Target, a PIN domain-containing protein from a bacterium: MIVVDTNIIAYLLIPGKKTAEAEKVFKRDSQWSSSRLWRSEFRNVLINYLRHEYIDLIQAFDIMNKAELLMKGREFEVPSPAILSTSFNSKCNAYDCEFVVLAKELGVKLITTDKLVLREFPAASISIDAYLSNN
Binder at the start, a nanobody numbered sequentially from its first residue: DVQLQESGGGLVQAGGSLRLSCAASGSPLSEYIVGWWRQAPGKEREFVARIERDGKIALADSVKGRFTISIDSAENTLALQMNRLKPEDTAVYYCFAAKKKFYWGQGTQVTVSS

The two are predicted to dock like this:
């Protein structure tokens, strides 16, 4: 079991530069958990893709449905006191700290490409490259 | 919602064994990711063991080969069998369950004397 942020989910389900890497992460561990915040962030990613005409509305509905099926039963509400204290004691914002706190609470790593999160939380987070290099 | 109550803590000599139990009420533990965390004085909570909803077990490296985690679905209890205990295993042990939210017990003290 691993925790993923919204960008890792997007890399897997929206074809692009990092899709192959995200597929390797999924092949290694298909048990992806995340904060329920991912839903709101993922919808905003899809809106940006729609407005740049990378996808049409039917494709956006299909991608969102696939993301919801992928994450079904592995979405968590993260406690506000833990988010606030973790964010306040770091340089990371509260949105990123939802995923960090979830990984800490589950006793697993957050897979992320966010360089600030990786620097601020080296014990709780791991990059895609570092994760794939581990045995 | 689920409520969790730990029991089975106590004082034991190094090399001894203890069995912790966590009684759950309100919901079946089978619907949750369940496990054990521990906290030594002046230290952060550390992960001990977890059972995922599909039955997959994860153990911290420090307890592999010594600790066993299990669910009794009929009694709706989570157990931690602790063998070959060491002084560094001394901590308050917490049962947890996670689905949409996280639920914690109040903890049970385990003390391992040399």
């Amino acid at each position: 079991m691993i925790v993923v942020d919204t960008n890792i989910i997007a890399y897997l389900l929206i074809p692009g530069k990092k899709t192959a890497e995200a597929e390797k992460v999924f092949k290694r561990d298909s048990q992806w958990s995340s904060s329920r915040l991912w839903r709101s962030e993922f919808r905003n990613v899809l809106i940006n893709y729609l407005r740049h005409e990378y996808i049409d509305l039917i494709q956006a509905f299909d991608i969102m449905n696939k993301a919801e099926l992928l994450m079904k039963g592995r979405e968590f509400e993260v406690p506000s006191p833990a988010i606030l204290s973790t964010s306040f004691n770091s340089k990371c914002n509260a949105y990123d700290c939802e995923f960090v706190v979830l990984a800490k609470e589950l006793g697993v790593k957050l897979i992320t490409t966010d360089k600030l999160v990786l620097r601020e939380f080296p014990a709780a987070s791991i990059s895609i490259d570092a994760y794939l290099s581990n045995n | 919602d689920v409520q969790l109550q730990e029991s089975g803590g106590g004082l034991v000599q190094a090399g001894g064994s203890l069995r912790l139990s966590c009684a759950a009420s309100g919901s079946p533990l089978s619907e949750y990711i369940v496990g054990w965390w521990r906290q030594a004085p002046g230290k952060e909570r550390e992960f001990v063991a977890r059972i995922e909803r599909d039955g997959k077990i994860a153990l911290a490296d420090s307890v592999k080969g010594r600790f066993t985690i299990s669910i009794d679905s009929a009694e709706n209890t989570l157990a931690l069998q602790m063998n070959r205990l060491k002084p560094e295993d001394t901590a308050v042990y917490y049962c947890f369950a996670a689905k949409k939210k996280f639920y914690w017990g109040q903890g049970t003290q385990v003390t391992v004397s040399s």

Everything said here about structure and binding comes from a prediction model; no assay has measured any of it.

The starting nanobody is the first working design. The first variant carries Ile33→Met/Glu52→Leu/Ala98→Phe, one substitution in each of the three binding loops (CDR1, CDR2 and CDR3). Ile33 lies against the target's Met1 and Phe76, Glu52 against Met1, and Ala98 against Phe76. Predicted affinity falls sharply, so the working design stays as it is. The model gives no trustworthy placement for the new side chains. Perhaps the added bulk at 33 and 98 crowds the target's Phe76, but the three substitutions can't be separated.

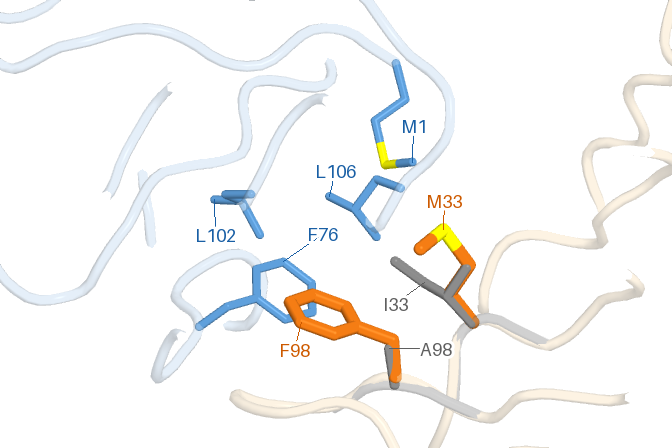
Ile33→Met and Ala98→Phe laid onto the earlier design's pose, with old side chains gray, new ones orange and the target's Met1, Phe76, Leu102 and Leu106 blue. Here and below, any dashes link polar atoms that lie close in one sampled model; only those that persist from model to model count as bonds in the text.

The next variant has a single substitution in CDR2, Arg50→Tyr. Arg50 rests on the target's Met1, and its side chain hydrogen-bonds to the backbone of the target's Leu106. The result is a steep drop in predicted affinity, and Arg50 stays. The variant's pose is too uncertain to read contacts from. A likely reason is that uncharged, aromatic Tyr doesn't replace what the long, charged Arg does here.

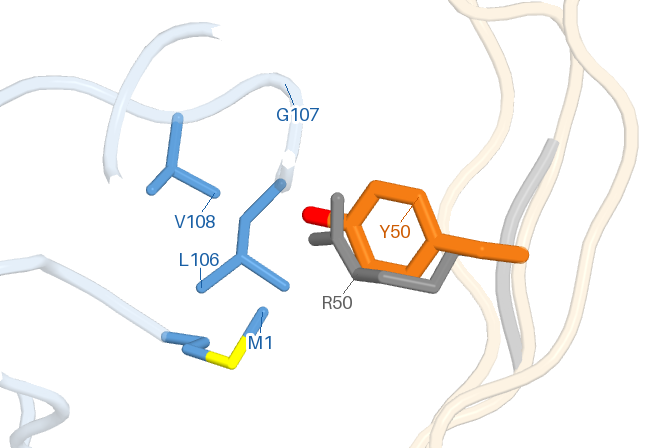
Arg50→Tyr laid onto the earlier design's pose, near the target's Met1, Leu106, Gly107 and Val108.

Now take Lys56→Arg/Lys99→Arg/Lys100→Arg. Lys56, in CDR2, only grazes the target's Met1. In CDR3, Lys99 skims Glu75 and Phe76, while Lys100 forms a backbone-to-backbone hydrogen bond with Glu77. Predicted affinity rises, and all three substitutions are carried forward. Arg56 now forms a salt bridge with the target's Asp29 and touches Gln31; Arg100 keeps its backbone bond and adds a salt bridge with Glu77; Arg99 changes little. The new charge pairs probably help, even though the binder's Arg53 now sits near the target's like-charged Arg74.

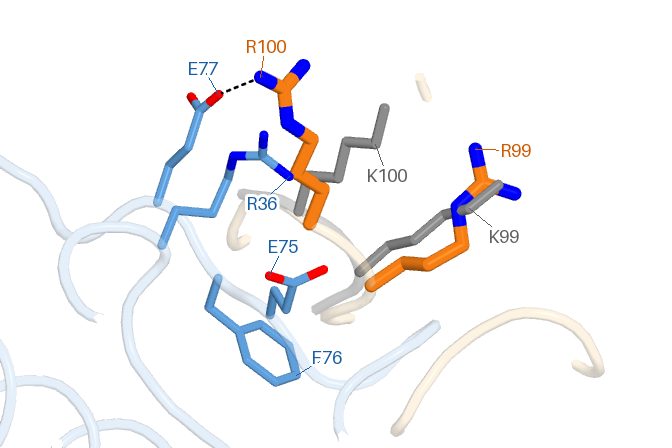
Lys99→Arg and Lys100→Arg beside the target's Arg36, Glu75, Phe76 and Glu77.

A further variant combines Arg50→Phe/Arg56→Gly/Arg100→Ser. In the working design these arginines supply, in turn, the hydrogen bond to Leu106's backbone, the salt bridge with Asp29 and the salt bridge with Glu77. Predicted affinity drops steeply, and the working design is unchanged. The modelled interface is no longer reliable. Removing three positive charges from a site with acidic residues probably costs a good deal, though the share of each is unknown.

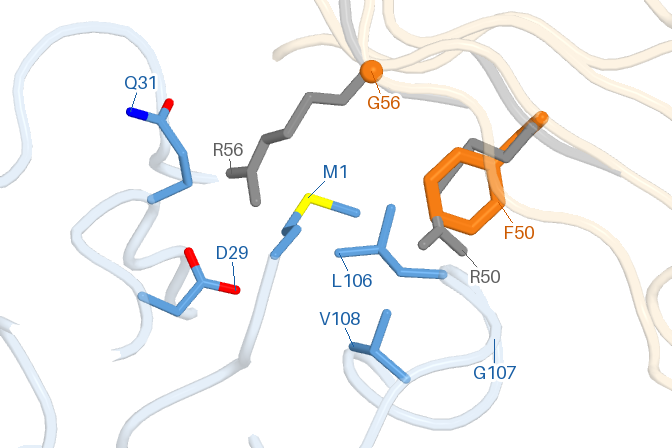
Arg50→Phe and Arg56→Gly laid onto the earlier design's pose, near the target's Met1, Asp29, Gln31, Leu106, Gly107 and Val108.

Phe102→Val tests a CDR3 side chain that nestles among the target's Phe76, Leu102, Glu105 and Leu106. On its own, this substitution lowers predicted affinity, and Phe102 is kept. No dependable contacts can be listed for Val102. Val is also nonpolar, but it is smaller and lacks the aromatic ring, so it probably covers less of this greasy patch.

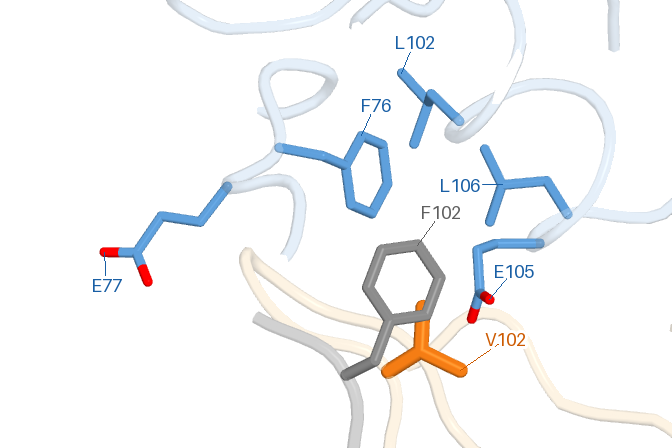
Phe102→Val among the target's Phe76, Glu77, Leu102, Glu105 and Leu106.

Also in CDR3, Ala98→Gln replaces a small residue that makes only light contact with the target's Phe76. Predicted affinity falls sharply, and Ala98 remains. The model is unsure where Gln98 goes. A longer, polar side chain is probably a poor match for a nonpolar neighbor such as Phe76.

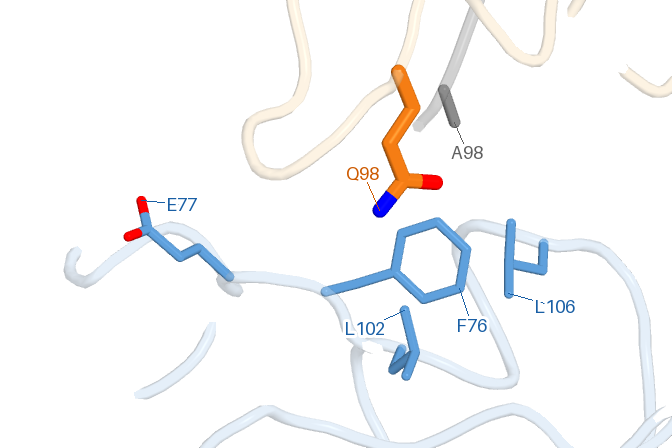
Ala98→Gln near the target's Phe76, Glu77, Leu102 and Leu106.

Ala58→Gly lies in CDR2, at a position with no steady contact with the target. Predicted affinity rises, and Gly58 joins the working design. Gly58 touches nothing either, but contacts shift elsewhere: the binder's Ile33 and Phe47 now reach the target's Leu106, and Trp37 trades its contact with Gly107 for a hydrogen bond to Glu105's backbone. The effect must be indirect, and the contacts don't show how it arises.

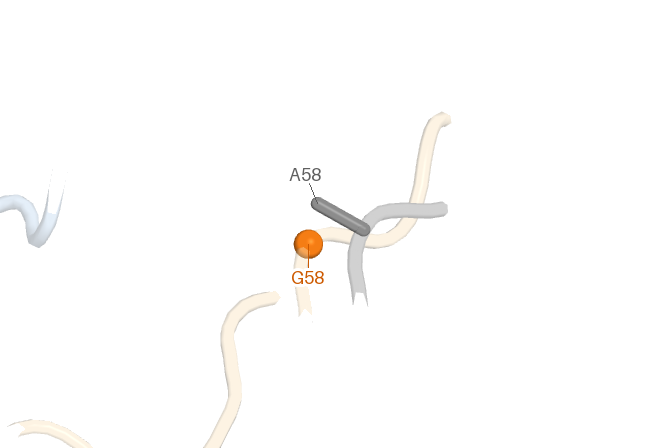
Ala58→Gly, a position with no target residue close enough to be drawn.

With Lys101→Tyr, the substitution is at a CDR3 residue lying against the target's Glu77. Predicted affinity stays about level, so Lys101 is kept for now. Tyr101 still lies against Glu77, and the binder's Trp104 picks up a contact with Pro79. Both side chains are long enough to cover Glu77, which may be why the swap is neutral.

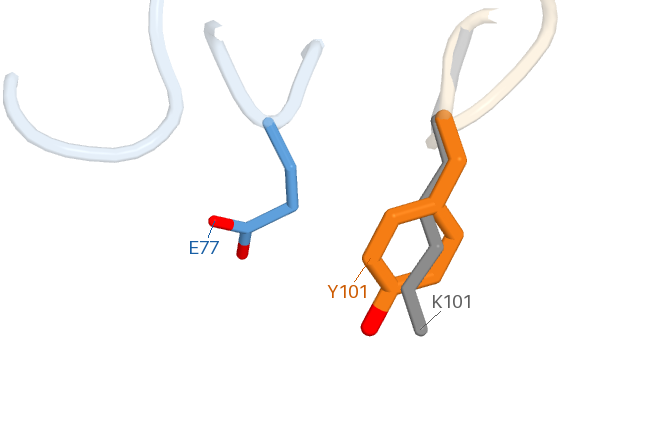
Lys101→Tyr beside the target's Glu77.

Arg50→Phe/Asp54→Ala/Lys101→Tyr comes next. Arg50 now hydrogen-bonds to the backbones of both Leu106 and Gly107, Asp54 brushes the target's Gln31, and Lys101 covers Glu77. Predicted affinity falls far below that of the working design, which stands. No interface can be read with confidence. Since Lys101→Tyr alone was neutral, suspicion falls on the other two; Phe50 can't supply Arg50's side-chain hydrogen bonds.

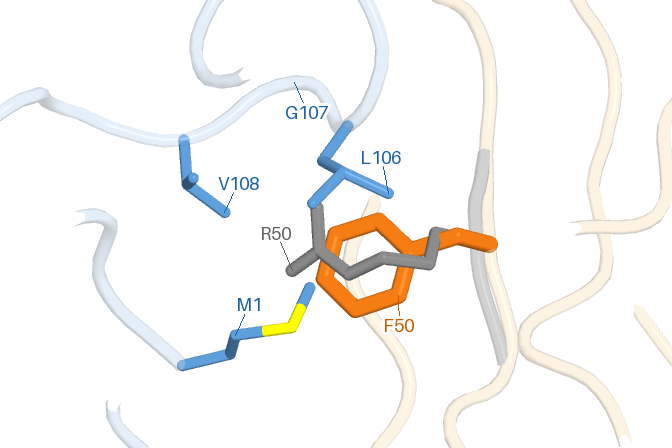
Arg50→Phe laid onto the earlier design's pose, near the target's Met1, Leu106, Gly107 and Val108.

All three substitutions in Arg99→Lys/Lys101→Thr/Phe102→Ser are in CDR3. Arg99 skims the target's Glu75 and Phe76, Lys101 covers Glu77, and Phe102 fills the patch around Phe76, Leu102, Glu105 and Leu106. The variant loses much of its predicted affinity and is set aside. Lys99 and Thr101 keep their predecessors' contacts, but Ser102 has only a hydrogen bond to Glu105. The binder's Arg45 also loses its salt bridge with Glu105, and Trp37 its backbone hydrogen bond there. Small, polar Ser probably leaves the greasy patch uncovered.

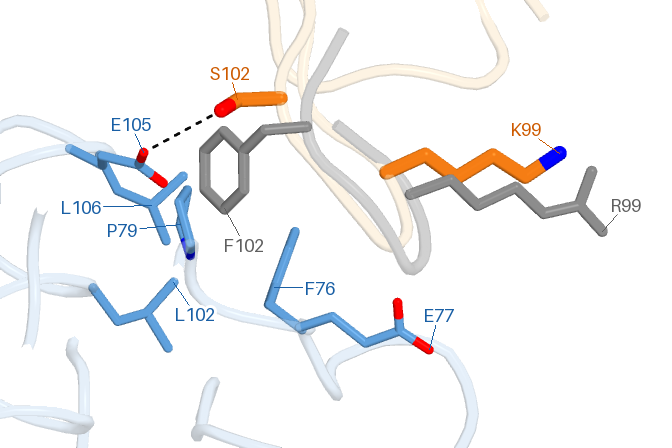
Arg99→Lys and Phe102→Ser near the target's Phe76, Glu77, Pro79, Leu102, Glu105 and Leu106.

One substitution in each loop makes up Ile33→Val/Asp54→Asn/Lys101→Tyr. Ile33 lies on the target's Met1, Phe76 and Leu106, Asp54 brushes Gln31, and Lys101 covers Glu77. Predicted affinity rises, and all three are carried forward. Yet the contacts look slightly thinner: Val33 only grazes its three neighbors, Arg50 no longer rests on Met1, and Asn54 and Tyr101 touch what their predecessors did. The contacts don't explain the gain, and it can't be assigned to one substitution.

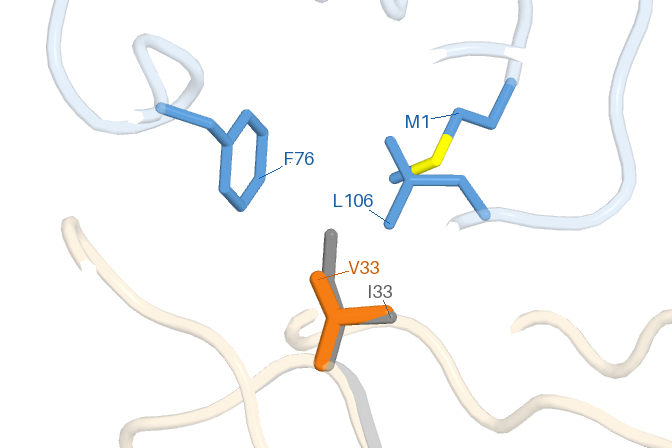
Ile33→Val near the target's Met1, Phe76 and Leu106.

In Arg50→Thr/Asn54→Asp/Arg99→Tyr, the first residue holds the backbones of the target's Leu106 and Gly107, while Asn54 and Arg99 make only glancing contacts, with Gln31 and with Glu75 and Phe76. Predicted affinity falls sharply, and none of the three is kept. The pose is again unreliable. Thr is polar but much shorter than Arg and uncharged, so losing Arg50's hold is a plausible cause, though not an isolated one.

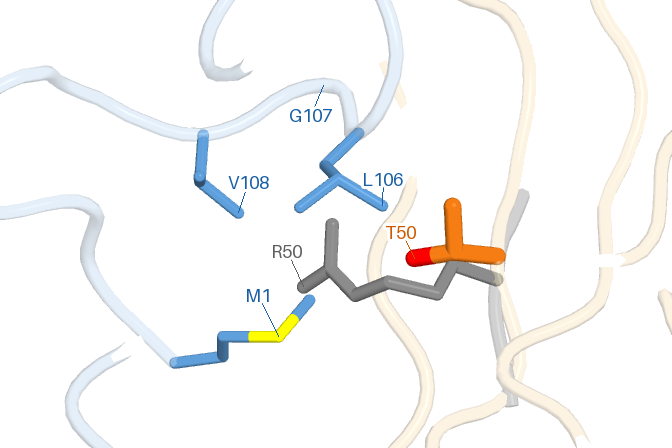
Arg50→Thr laid onto the earlier design's pose, near the target's Met1, Leu106, Gly107 and Val108.

Arg99→Tyr/Arg100→Asp/Tyr101→Phe rewrites a stretch of CDR3. Arg99 skims the target's Glu75 and Phe76; Arg100 forms its salt bridge with Glu77 while touching like-charged Arg36; Tyr101 covers Glu77. Predicted affinity falls, so the working design holds. Tyr99 and Phe101 keep the earlier contacts, whereas Asp100 retains only the backbone hydrogen bond with Glu77. Placing a negative charge beside Glu77 is the likeliest fault.

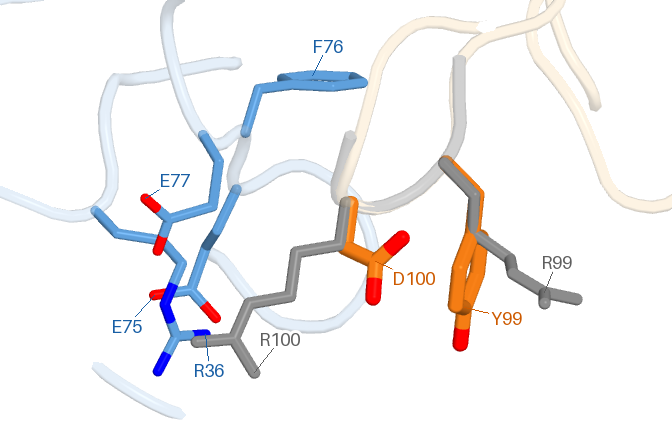
Arg99→Tyr and Arg100→Asp near the target's Arg36, Glu75, Phe76 and Glu77.

Arg56→Lys/Gly58→Ser/Phe102→Val touches two CDR2 positions and one in CDR3. Arg56 pairs with the target's Asp29, Gly58 touches nothing, and Phe102 covers the greasy patch. This variant's predicted affinity is far lower, and the working design is retained. Its contacts can't be trusted. Phe102→Val was harmful alone, so it probably contributes; the effects of Lys56 and Ser58 remain unresolved.

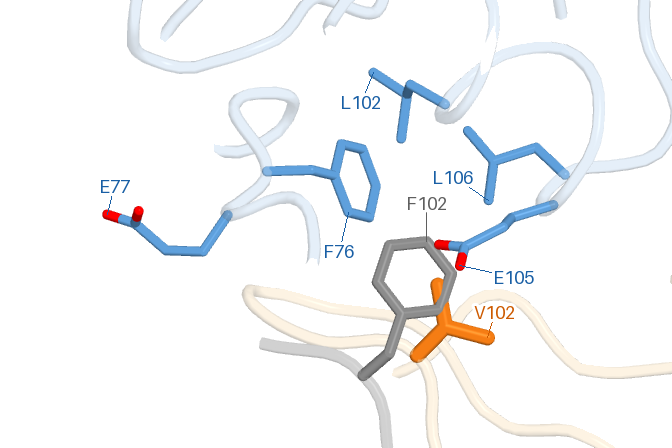
Phe102→Val near the target's Phe76, Glu77, Leu102, Glu105 and Leu106.

Phe102→Tyr, a single substitution, keeps the aromatic ring and adds a hydroxyl group. The old side chain touches the target's Phe76, Leu102, Glu105 and Leu106. Predicted affinity falls sharply, and Phe102 stays. Tyr102 gains Pro79 but loses Leu106, and around it the binder's Trp37 and Arg45 lose their polar links to Glu105, while Phe47 lets go of Leu106. The polar hydroxyl probably suits this mostly nonpolar patch badly.

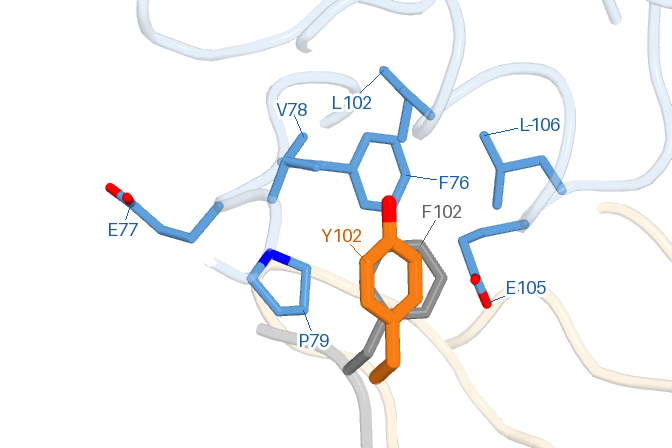
Phe102→Tyr near the target's Phe76, Glu77, Val78, Pro79, Leu102, Glu105 and Leu106.

Val34→Thr is a CDR1 substitution at a residue without steady target contact. Predicted affinity rises, and Thr34 enters the working design. Thr34 makes no steady contact either, and no other contact changes, so the interface offers no explanation.

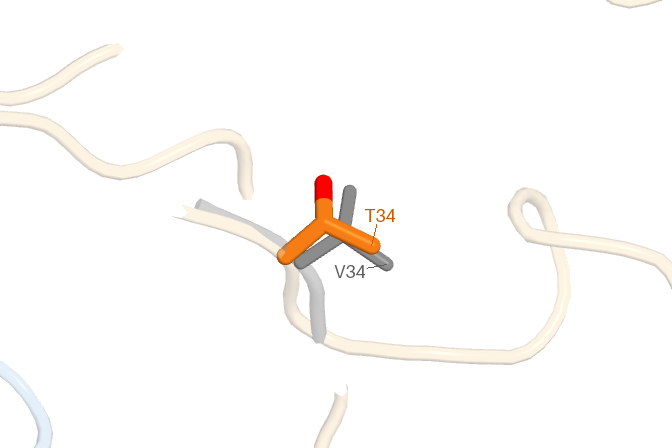
Val34→Thr, a position with no target residue close enough to be drawn.

Finally, consider Arg53→Phe/Tyr101→Arg/Phe102→Leu. Arg53, in CDR2, hydrogen-bonds to the backbone of the target's Gly73; Tyr101 covers Glu77; Phe102 fills its usual patch. Predicted affinity falls sharply, and the working design is unchanged. Phe53 gains contacts with Met1, Arg74 and Phe76, and Arg101 forms a salt bridge with Glu77, but Leu102 touches only Glu105. These gains apparently don't repay the lost hydrogen bond and aromatic coverage, though the two losses can't be weighed separately.

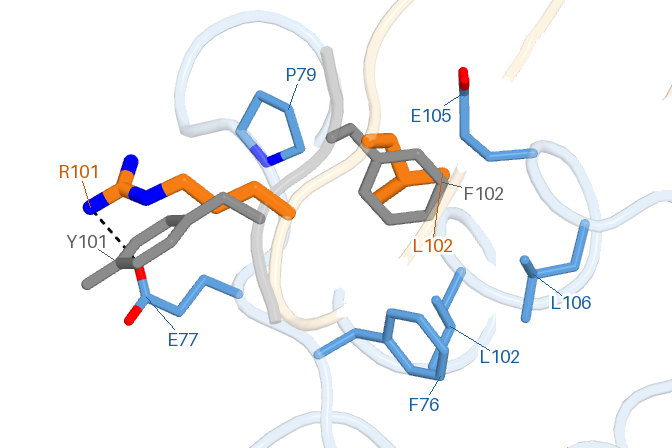
Tyr101→Arg and Phe102→Leu near the target's Phe76, Glu77, Pro79, Leu102, Glu105 and Leu106.

The best design is therefore the one completed by Val34→Thr, with predicted affinity far above the start. It combines Ile33→Val, Val34→Thr, Asp54→Asn, Lys56→Arg, Ala58→Gly, Lys99→Arg, Lys100→Arg and Lys101→Tyr: DVQLQESGGGLVQAGGSLRLSCAASGSPLSEYVTGWWRQAPGKEREFVARIERNGRIGLADSVKGRFTISIDSAENTLALQMNRLKPEDTAVYYCFAARRYFYWGQGTQVTVSS

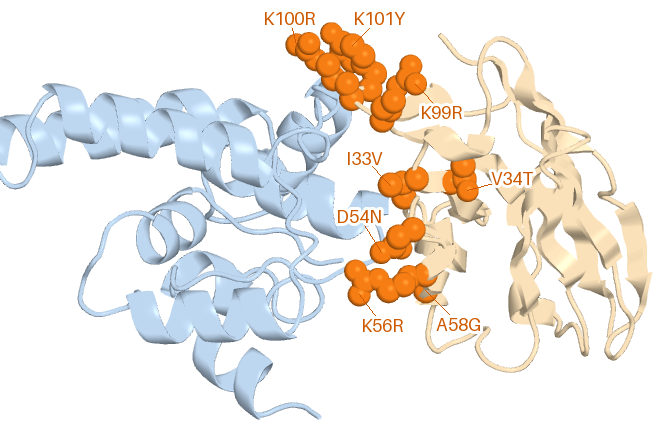
The whole final complex, with the target pale blue, the binder pale orange and the side chains that differ from the start shown as orange spheres.

What does this target want from a binder? The predictions favor a large, purely nonpolar aromatic at 102, against the target's Phe76, Leu102 and Leu106: Val and Tyr each do worse alone, and variants with Ser or Leu also fall. They favor Arg at 50, holding the backbones of Leu106 and Gly107; Tyr fails alone, and every variant with Phe or Thr there falls too. At 98, small Ala is preferred to Gln, and probably to Phe.

Positive charge suits the acidic spots, with Arg56 facing Asp29 and Arg100 facing Glu77, though these gains arrived together. A negative charge at 100 is best avoided. Position 101 is more forgiving, since Lys and Tyr are about equal, and a salt bridge there doesn't rescue a variant that has lost Phe102. Keeping Arg53 on Gly73's backbone also looks prudent, but that rests on one combined variant. Lastly, Gly58 and Thr34 are favored without touching the target, a reminder that contacts alone don't account for every predicted gain.